The target is the apoptosis regulator BALF1 from Epstein-Barr virus.

Target sequence: MNLAIALDSPHPGLASYTILPRPFYHISLKPVSWPDETMRPAKSTDSVFVRTPVEAWVAPSPPDDKVAESSYLMFRAMYAVFTRDEKDLPLPALVLCRLIKASLRKDRKLYAELACRTADIGGKDTHVRLIISVLRAVYNDHYDYWSRLRVVLCYTVVFAVRNYLDDHKSAAFVLGAIAHYLALYRRLWFARLGGMPRSLRRQFPVTWALASLTDFLKSL

Starting binder sequence: SRQRREDEALERYFRREFRRFSRMFADFRARGGRDPFAQDQLQLQRLKFAVLAGVIFVRAQARAAAR

Computed backbone of the complex, before any changes:
């Protein structure tokens, strides 16, 4: 089924009533191309995080460039939601963590339902590839919005909670792979924003202020 | 088989939800609204259909490979 065909009708008489927003008519059922064996690591199963175990991802060392920074912050935020532990988060990751939690409180049932429908497809490599295929479909209109990024991060976290609650290593692998993919795939948008910390502060000043207060109180 | 029946149920659910969304969106556009909640809900609906389409596709590939 092709969602664009049903909603992309050129008939002028009724087109204004049935046309989906431009972002939706680019969704295609065909592009879920799962999985491509040619996209494998060289010799390691941890190609996204070669020599970067979970402990290294929670360590305080900041990344050196914008792609690594965005990847690190998204991973730390999602992992903090997954573990319910905000300890030692950098301020931008704490802000993003709080934004994800707020969105989950609003729509938890839908995210859980979607995660449930994917629950039995396979192991962690299959799940990463499925999520990436979903992200390619979501972004096939080539638009970026903070609302879109929040929604895909919420889904990724709930997916990990549903499928890997008692397997933190696999959860970290999935969350890290998706964070890296997003940071790389959408890198031009993050660069245009001036980096994730600046954008978070400008876009969500109230959440930033509240997280800063939390950070200050912890330092006392 | 049980898996095939579940796959068919998922495809029926997808079609039903897509028709419901299409009607709801048409009503929204007819009112001319630009509600900020509609923007957030639009992205969530986009994700929903991307997820469901992905699951349907993966299951169809698995069925084809099993033959």
């Amino acid at each position: 089924m092709n969602l664009a065909i049903a909603l992309d009708s050129p008939h002028p008489g009724l087109a204004s009533y049935t046309i989906l927003p431009r972002p939706f008519y680019h969704i295609s059922l065909k592009p879920v191309s799962w999985p491509d064996e040619t996209m494998r690591p060289a010799k390691s199963t941890d190609s996204v995080f070669v020599r970067t175990p979970v402990e290294a991802w929670v360590a305080p060392s900041p990344p050196d460039d914008k792609v690594a920074e965005s990847s690190y912050l998204m991973f730390r935020a999602m992992y903090a939601v997954f573990t319910r532990d905000e300890k030692d988060l950098p301020l931008p990751a704490l802000v993003l963590c709080r934004l994800i939690k707020a969105s989950l409180r609003k729509d938890r049932k839908l995210y859980a339902e979607l995660a449930c429908r994917t629950a039995d497809i396979g192991g962690k490599d299959t799940h990463v590839r499925l999520i990436i295929s979903v992200l390619r479909a979501v972004y096939n209109d080539h638009y970026d919005y903070w609302s879109r990024l929040r929604v895909v991060l919420c889904y990724t976290v709930v997916f990990a909670v549903r499928n890997y609650l008692d397997d933190h290593k696999s959860a970290a692998f999935v969350l890290g792979a998706i964070a890296h993919y997003l940071a790389l795939y959408r890198r031009l948008w993050f660069a245009r924003l001036g980096g994730m910390p600046r954008s978070l502060r400008r876009q969500f000043p109230v959440t930033w202020a509240l997280a800063s207060l939390t950070d200050f109180l912890k330092s006392l | 088989s049980r898996q095939r029946r579940e796959d068919e149920a998922l495809e029926r659910y997808f079609r039903r939800e897509f028709r419901r969304f299409s009607r709801m969106f048409a009503d929204f556009r007819a009112r001319g609204g630009r509600d900020p909640f509609a923007q957030d809900q639009l992205q969530l609906q986009r994700l929903k259909f991307a997820v469901l389409a992905g699951v349907i596709f993966v299951r169809a590939q698995a069925r084809a490979a099993a033959r």

All structures and outcomes here are computed predictions, unconfirmed by experiment.

The first variant combined D40T, V55W and R59E, all in the binder's second helix, and ranked far worse than the starting design. Binder Val55 had rested against the target's Arg117 and Ile121. The much larger tryptophan kept Ile121 but exchanged Arg117 for Thr118 and His11, while the other two new side chains only grazed the target. The binder shifted, perhaps to accommodate the indole ring, although no single change can be blamed.

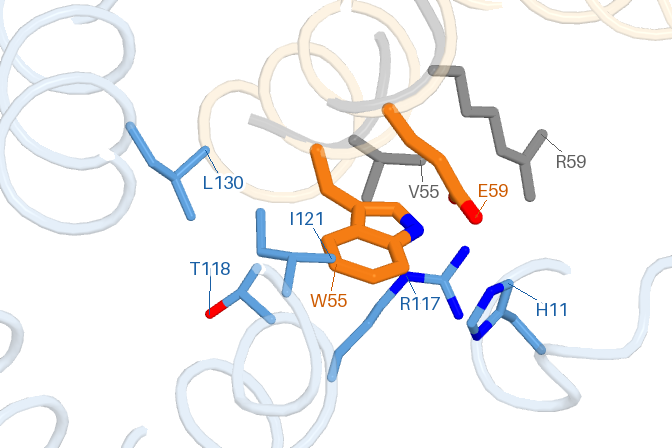
V55W and R59E near target His11, Arg117 and Ile121, with the old binder laid onto the new pose, old side chains gray, new ones orange and target residues blue. Each close-up shows one of several predicted models, with close polar atoms joined by dashes; the text counts only contacts that most of the models share.

F25K in the first helix and D40L in the second were predicted to impair binding severely. Binder position 25 had no stable contact before or after, and position 40 lost only a faint touch on target Ser147. The binder adopted a different pose, which these small local differences do not explain.

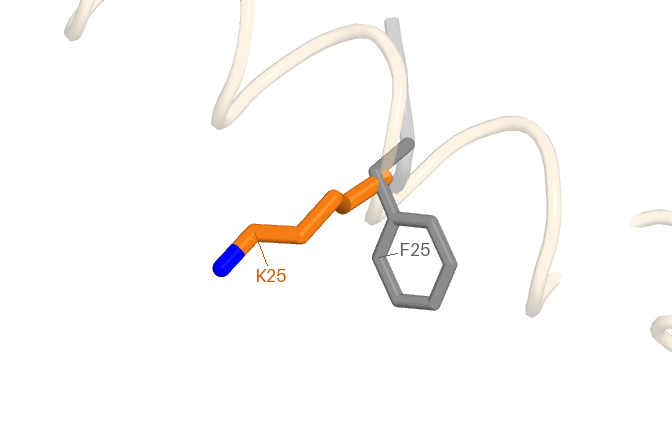
F25K, with the old binder overlaid on the new pose and no target residue close enough to draw.

With Q43I, V55E and F57I in the second helix, the ranking was essentially unchanged, and the starting design was retained. Binder Ile43 still lay against target Tyr145 and Ser147 but could not replace glutamine's hydrogen bond to Arg148. Binder Glu55 formed a salt bridge with target Arg117, and Ile57 found nonpolar partners near the target's amino terminus. Gains and losses may have cancelled.

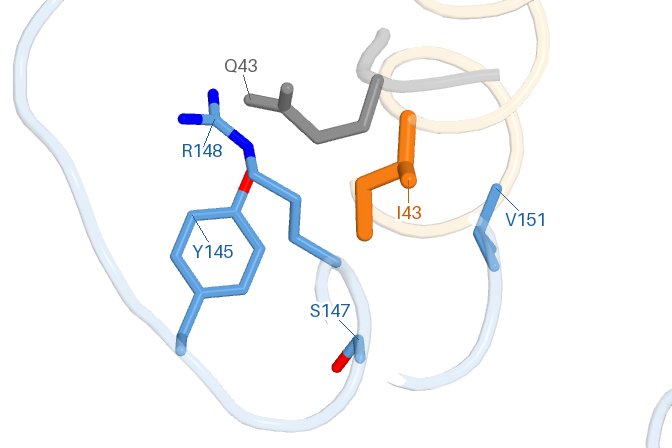
Q43I among target Tyr145, Ser147, Arg148 and Val151.

The modelled interaction became much weaker with F14D and R46I. From the binder's second helix, Arg46 had formed a salt bridge with target Asp141 and hydrogen bonds to Asn140 and the backbone of Val138. Isoleucine, with neither charge nor side-chain donors, kept only the packing against Val138. Losing this polar network is a likely cause, though the binder's new Asp14 also placed a charge against the target's nonpolar Ile27.

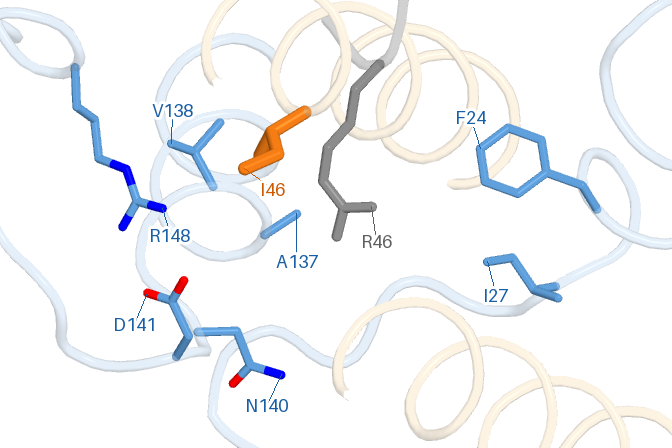
R46I beside target Val138, Asn140 and Asp141.

A variant carrying F25L and L47V was predicted to bind far worse. Leu47, midway along the binder's second helix, had reached a hydrophobic patch formed by target Tyr111, Val151 and Tyr155. The shorter valine met target Leu114 and Val138 instead, in a different pose, while binder Leu25 made only glancing contacts. The patch may need leucine's reach.

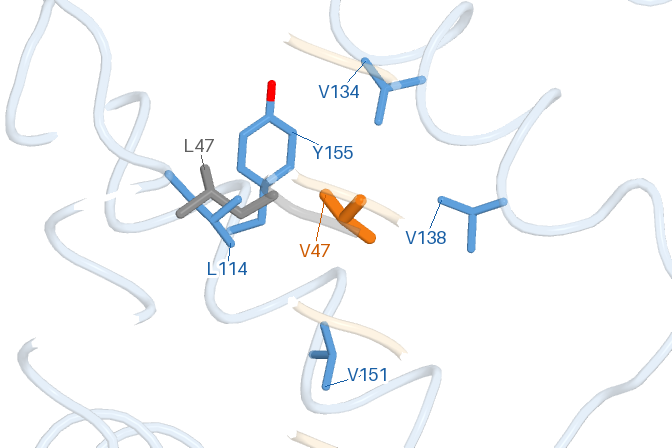
L47V near target Leu114, Val138, Val151 and Tyr155, with the old binder overlaid on the new pose.

Together, Y13E, D40Q and V51I had a strongly positive predicted effect, giving a new best design so far. In the binder's first helix, Glu13 turned tyrosine's faint contact with target Arg117 into a salt bridge. Binder Gln40 removed a negative charge and skimmed target Ser103, Ser147 and Val151, while Ile51 kept valine's target partners, Leu114, Val134 and Tyr155. A shift also settled binder Ala50 against target Ala137 and Val138. The new charge pair is an appealing explanation, but its share was not isolated.

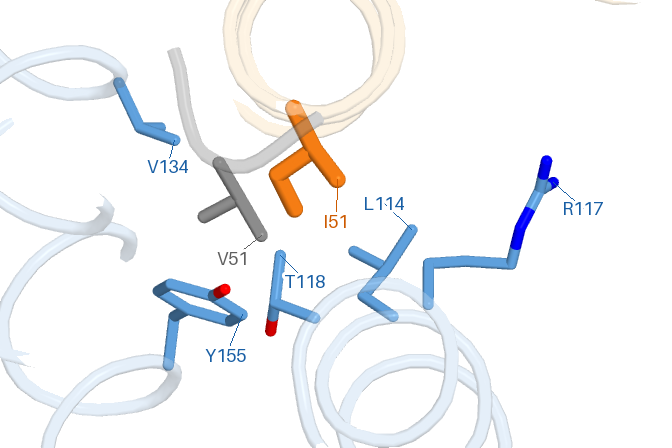
V51I against target Leu114, Val134 and Tyr155.

Added to that design, R46T and F57M ranked worse. Binder Thr46 touched target Val138 but lost arginine's hydrogen bonds and its salt bridge to Asp141, as might be expected of a short, neutral side chain. Binder Met57 picked up target Leu7 and Pro23, apparently without making up the loss.

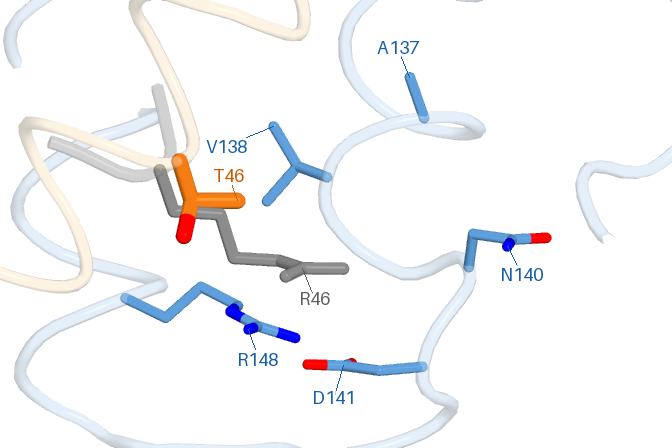
R46T near target Val138, Asn140 and Asp141.

Q40L and G54Y, both in the second helix, were predicted to improve binding and were carried forward. Binder Leu40 nestled against target Ser147, Arg150 and Val151, where glutamine had only skimmed the surface. Binder Tyr54 laid a ring against target Tyr25, Leu130 and Ser133, where glycine had no side chain to offer. Either or both may have helped by filling loosely occupied space. Leu40 had also appeared in an earlier variant that ranked far worse, so it did not guarantee a gain.

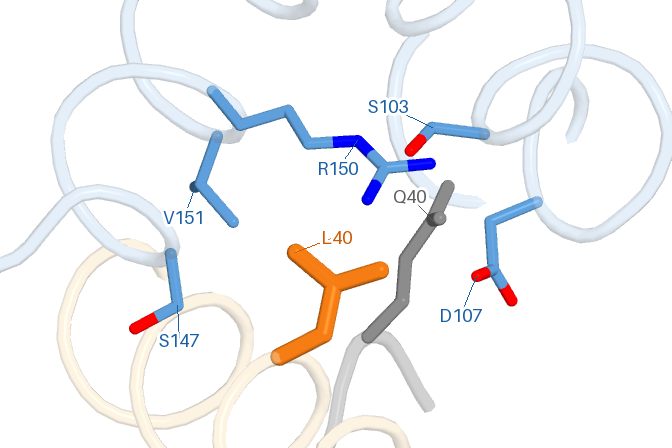
Q40L against target Ser147, Arg150 and Val151.

The pair L10Q and I51F made the modelled interaction much weaker. Binder Ile51 had fitted among target Leu114, Thr118, Val134 and Tyr155. Phenylalanine lost Tyr155 and met Arg117 instead, and binder Leu40 and Lys48 each lost a packing partner as the pose moved. The ring may be too bulky for this site. In the binder's first helix, Gln10 gave up only a marginal contact with target Arg117.

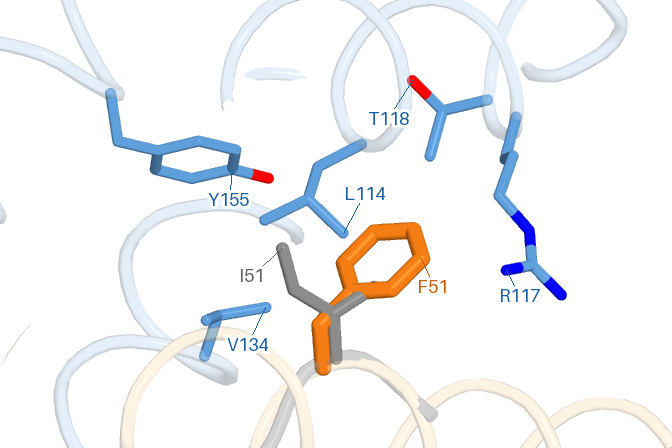
I51F among target Leu114, Arg117, Thr118 and Tyr155, with the old binder overlaid on the new pose.

F21Q in the first helix, G33F in the connecting loop and Q39Y in the second helix ranked far worse as a set. Both new aromatic rings leaned on target Pro35, while binder Ile51 slipped away from target Thr118. None of the replaced residues had been firmly engaged, so the contacts leave the size of the decline unexplained.

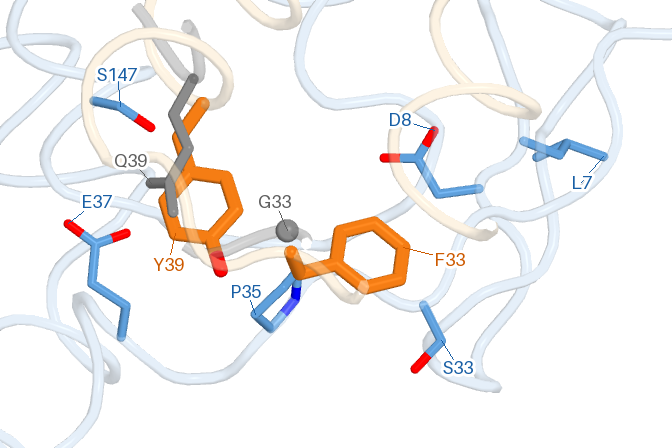
Q39Y and G33F with target Pro35, Glu37 and Ser147.

For Q43I with Y54I, the predicted effect was strongly negative. The changes removed the amide through which binder Gln43 hydrogen-bonded to target Arg148, and the ring that binder Tyr54 laid on target Leu130 and Ser133. The variant could not be placed reliably, so its new contacts are unknown. Q43I had earlier been part of a neutral variant, which casts some suspicion on the loss of tyrosine.

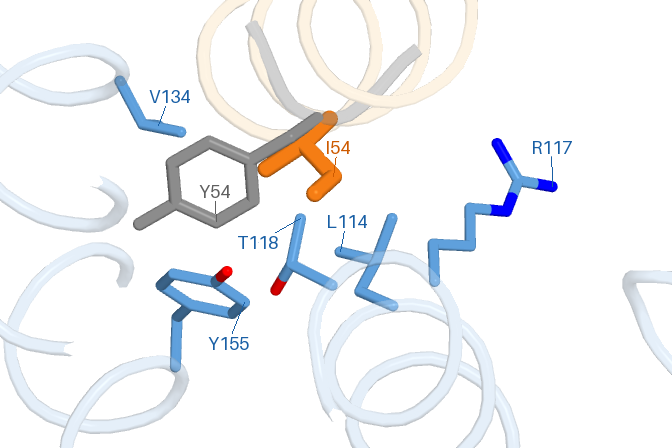
Y54I with target Leu114, Arg117 and Val134, the old binder overlaid on the new pose.

L44R and R46L were predicted to impair binding. Binder Leu44 had sat among target Asp107, Leu110, Tyr111 and Val151. Arginine there gained a salt bridge to Asp107 but let go of Tyr111 and Val151, while binder Leu46 lost the polar links to target Asn140 and Asp141. The exchange plausibly mismatched both sites, putting charge in a largely nonpolar one and hydrocarbon in a polar one.

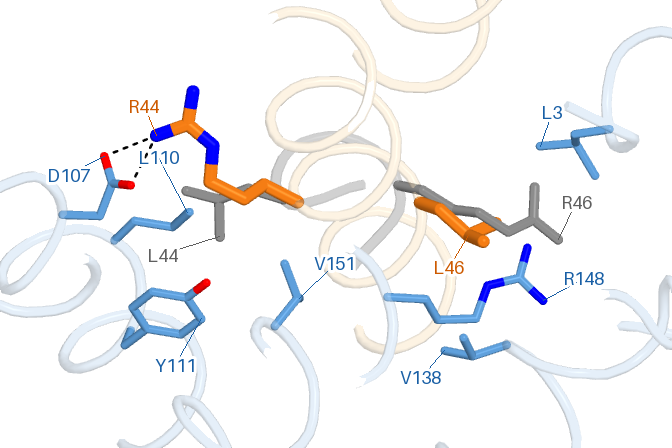
R46L and L44R with target Asp107, Tyr111, Val138 and Val151.

The variant with F25K and I51V ranked slightly better and became the best design so far. Back at binder position 51, valine held target Leu114, Thr118 and Tyr155 but not Val134. Binder Lys25 dropped phenylalanine's contact with target His11, and binder Gln39 settled onto target Ser147. These contacts offer no clear reason for the small gain. Lys25 and Leu40 had together ranked far worse in the starting binder, which suggests that their effect depends on the surrounding sequence.

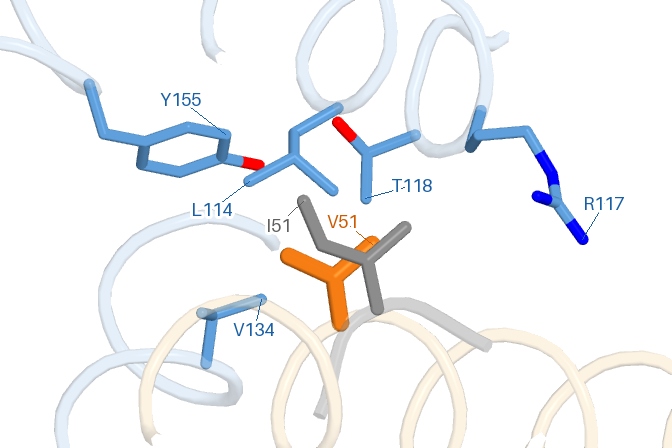
I51V among target Leu114, Thr118, Val134 and Tyr155.

With L10M and Q41H, the binder was predicted to bind worse. Its Gln41, in the second helix, had hydrogen-bonded to target Asp107, whereas histidine found no lasting partner. Binder Met10 lost only a light touch on target Arg117. The missing hydrogen bond seems the likelier cause, since a rigid ring cannot always place a donor where a flexible amide can.

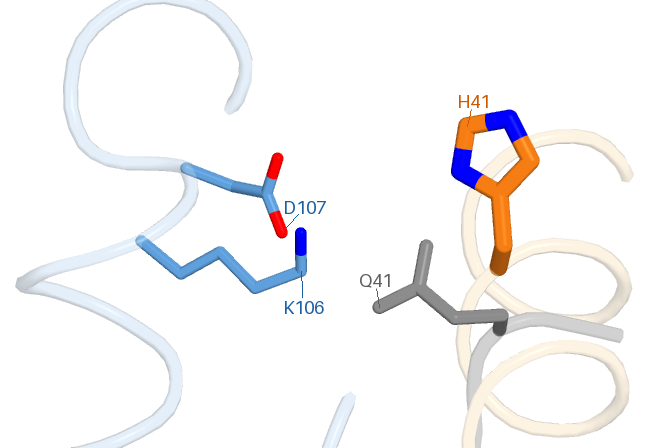
Q41H near target Lys106 and Asp107.

F49L and V55E left the modelled interaction about as strong as before and were not kept. Binder Glu55 replaced valine's packing on target Arg117 with a salt bridge, while Leu49 merely brushed the target at Ile19. Elsewhere, binder Arg46 lost its hydrogen bond to target Asn140. As in the earlier variant containing V55E, pairing charges here brought no evident net advantage.

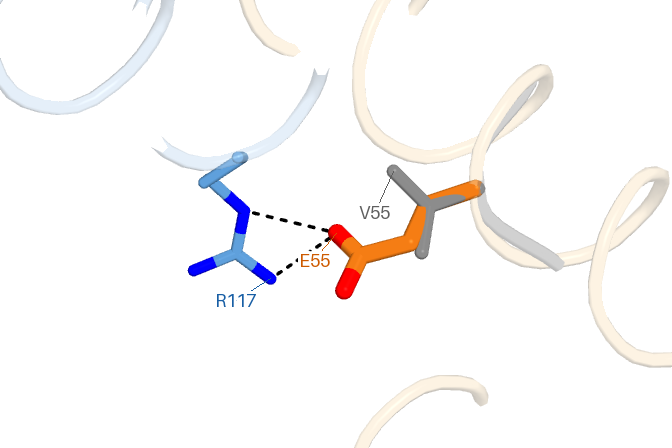
V55E beside target Arg117, with the old binder overlaid on the new pose.

Combining Q39Y with R46N had a large negative predicted effect. Binder Asn46 preserved the hydrogen bond to the backbone of target Val138 but lost Asn140 and Asp141. Binder Tyr39 gave up glutamine's hydrogen bond to target Ser147 and engaged the target's amino-terminal segment, including Ala6 and Ser9. Those new contacts were apparently a poor substitute for the original polar ones.

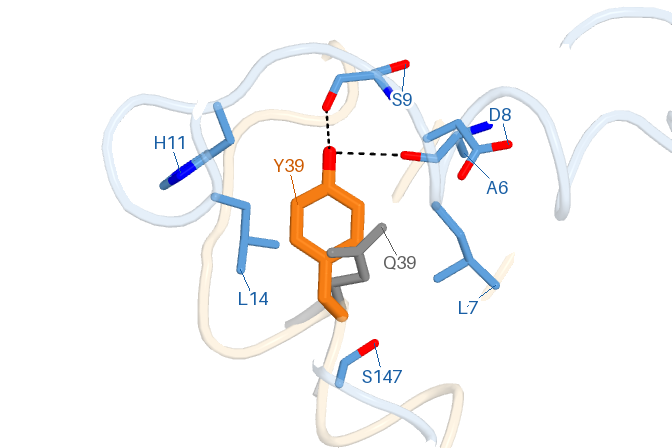
Q39Y with target Ala6, Ser9, His11 and Ser147, the old binder overlaid on the new pose.

V51F and A53F, close together in the second helix, ranked worse. Phenylalanine at binder position 51 again lost target Tyr155 and met Arg117, and binder Lys48 again parted from target Leu114. Binder Phe53 traded alanine's contact with target Met39 for the stretch from Pro31 to Trp34. The recurring pattern supports a size limit at position 51, although phenylalanine was never tried there alone.

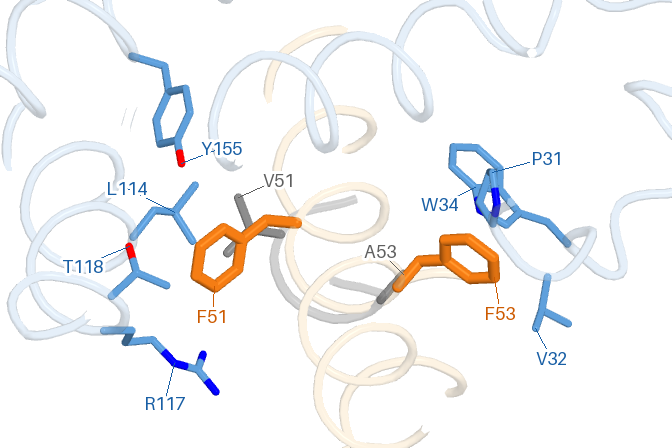
V51F and A53F with target Trp34, Leu114, Arg117 and Tyr155.

The second-helix changes F37Y and L52Q were predicted to impair binding greatly. Both before and after, binder position 37 only grazed target Lys106, and position 52 did the same at target Arg117. The pose shifted, separating binder Gln39, Gln43 and Ala50 from target Ser147, Tyr145 and Ala137, respectively. The local contacts do not reveal why these more polar side chains were so costly.

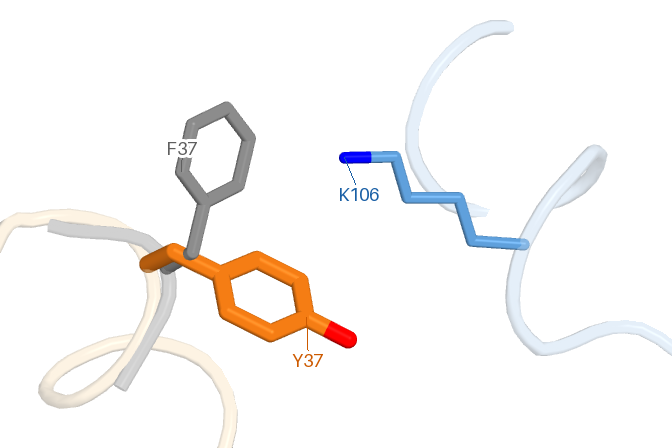
F37Y near target Lys106, with the old binder overlaid on the new pose.

The modelled interaction grew weaker with F18N and R46Y. Position 18, in the binder's first helix, had no persistent contact in either form. Binder Tyr46 lay against target Leu29, Trp34, Val138 and Arg148 and hydrogen-bonded to the Leu29 backbone, but the links to Asn140 and Asp141 were gone. A neutral ring probably cannot stand in for arginine beside this acidic loop residue.

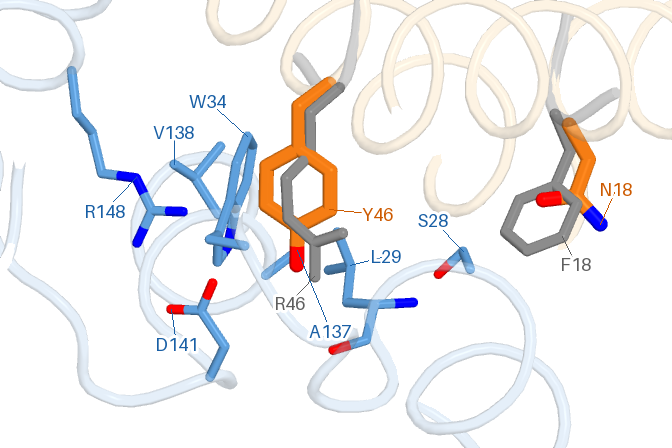
R46Y and F18N with target Leu29, Trp34, Val138 and Asp141, the old binder overlaid on the new pose.

The best design overall carried Y13E, F25K, D40L and G54Y, with position 51 returned to valine. It ranked far better than the start, and its interface was predicted with confidence.

Final binder sequence: SRQRREDEALEREFRREFRRFSRMKADFRARGGRDPFAQLQLQLQRLKFAVLAYVIFVRAQARAAAR

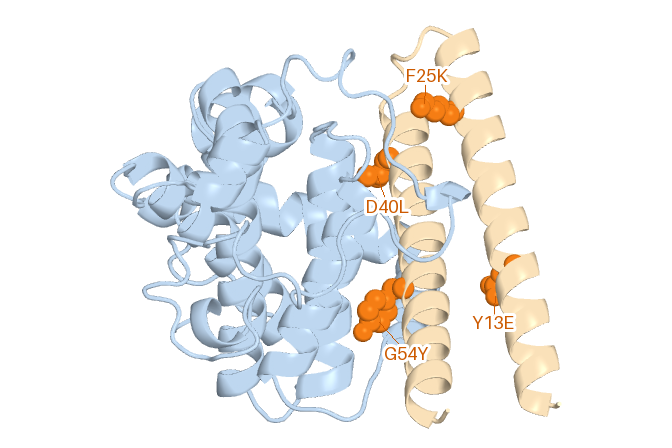
The final complex, with the target pale blue, the binder pale orange and side chains that differ from the start shown as orange spheres.

Against BALF1, the predictions favor a helix with a hydrophobic face of moderately sized side chains. Binder Leu44, Leu47 and a valine or isoleucine at 51 cover target Tyr111, Leu114, Val151 and Tyr155, while the binder's small Ala50 fits against target Ala137 and Val138. Binder Leu40 extends this face toward target Ser147 and Arg150, and binder Tyr54 extends it toward target Leu130, Ser133 and Val134.

Around that core, the predictions favor matched polar partners: binder Arg46 for target Asp141, Asn140 and the Val138 backbone, and binder Glu13 for target Arg117. Glutamines at binder positions 39, 41 and 43 supply hydrogen bonds to target Ser147, Asp107 and Arg148, respectively, and position 55 appears to accept valine or glutamate.

The predictions disfavor every tested replacement of binder Arg46, along with phenylalanine at 51, tryptophan at 55, valine at 47, arginine at 44 and isoleucine at 54. Extra contacts with the target's amino-terminal region were no reliable sign of improvement. Because changes always came in groups, each preference for a single position remains an inference.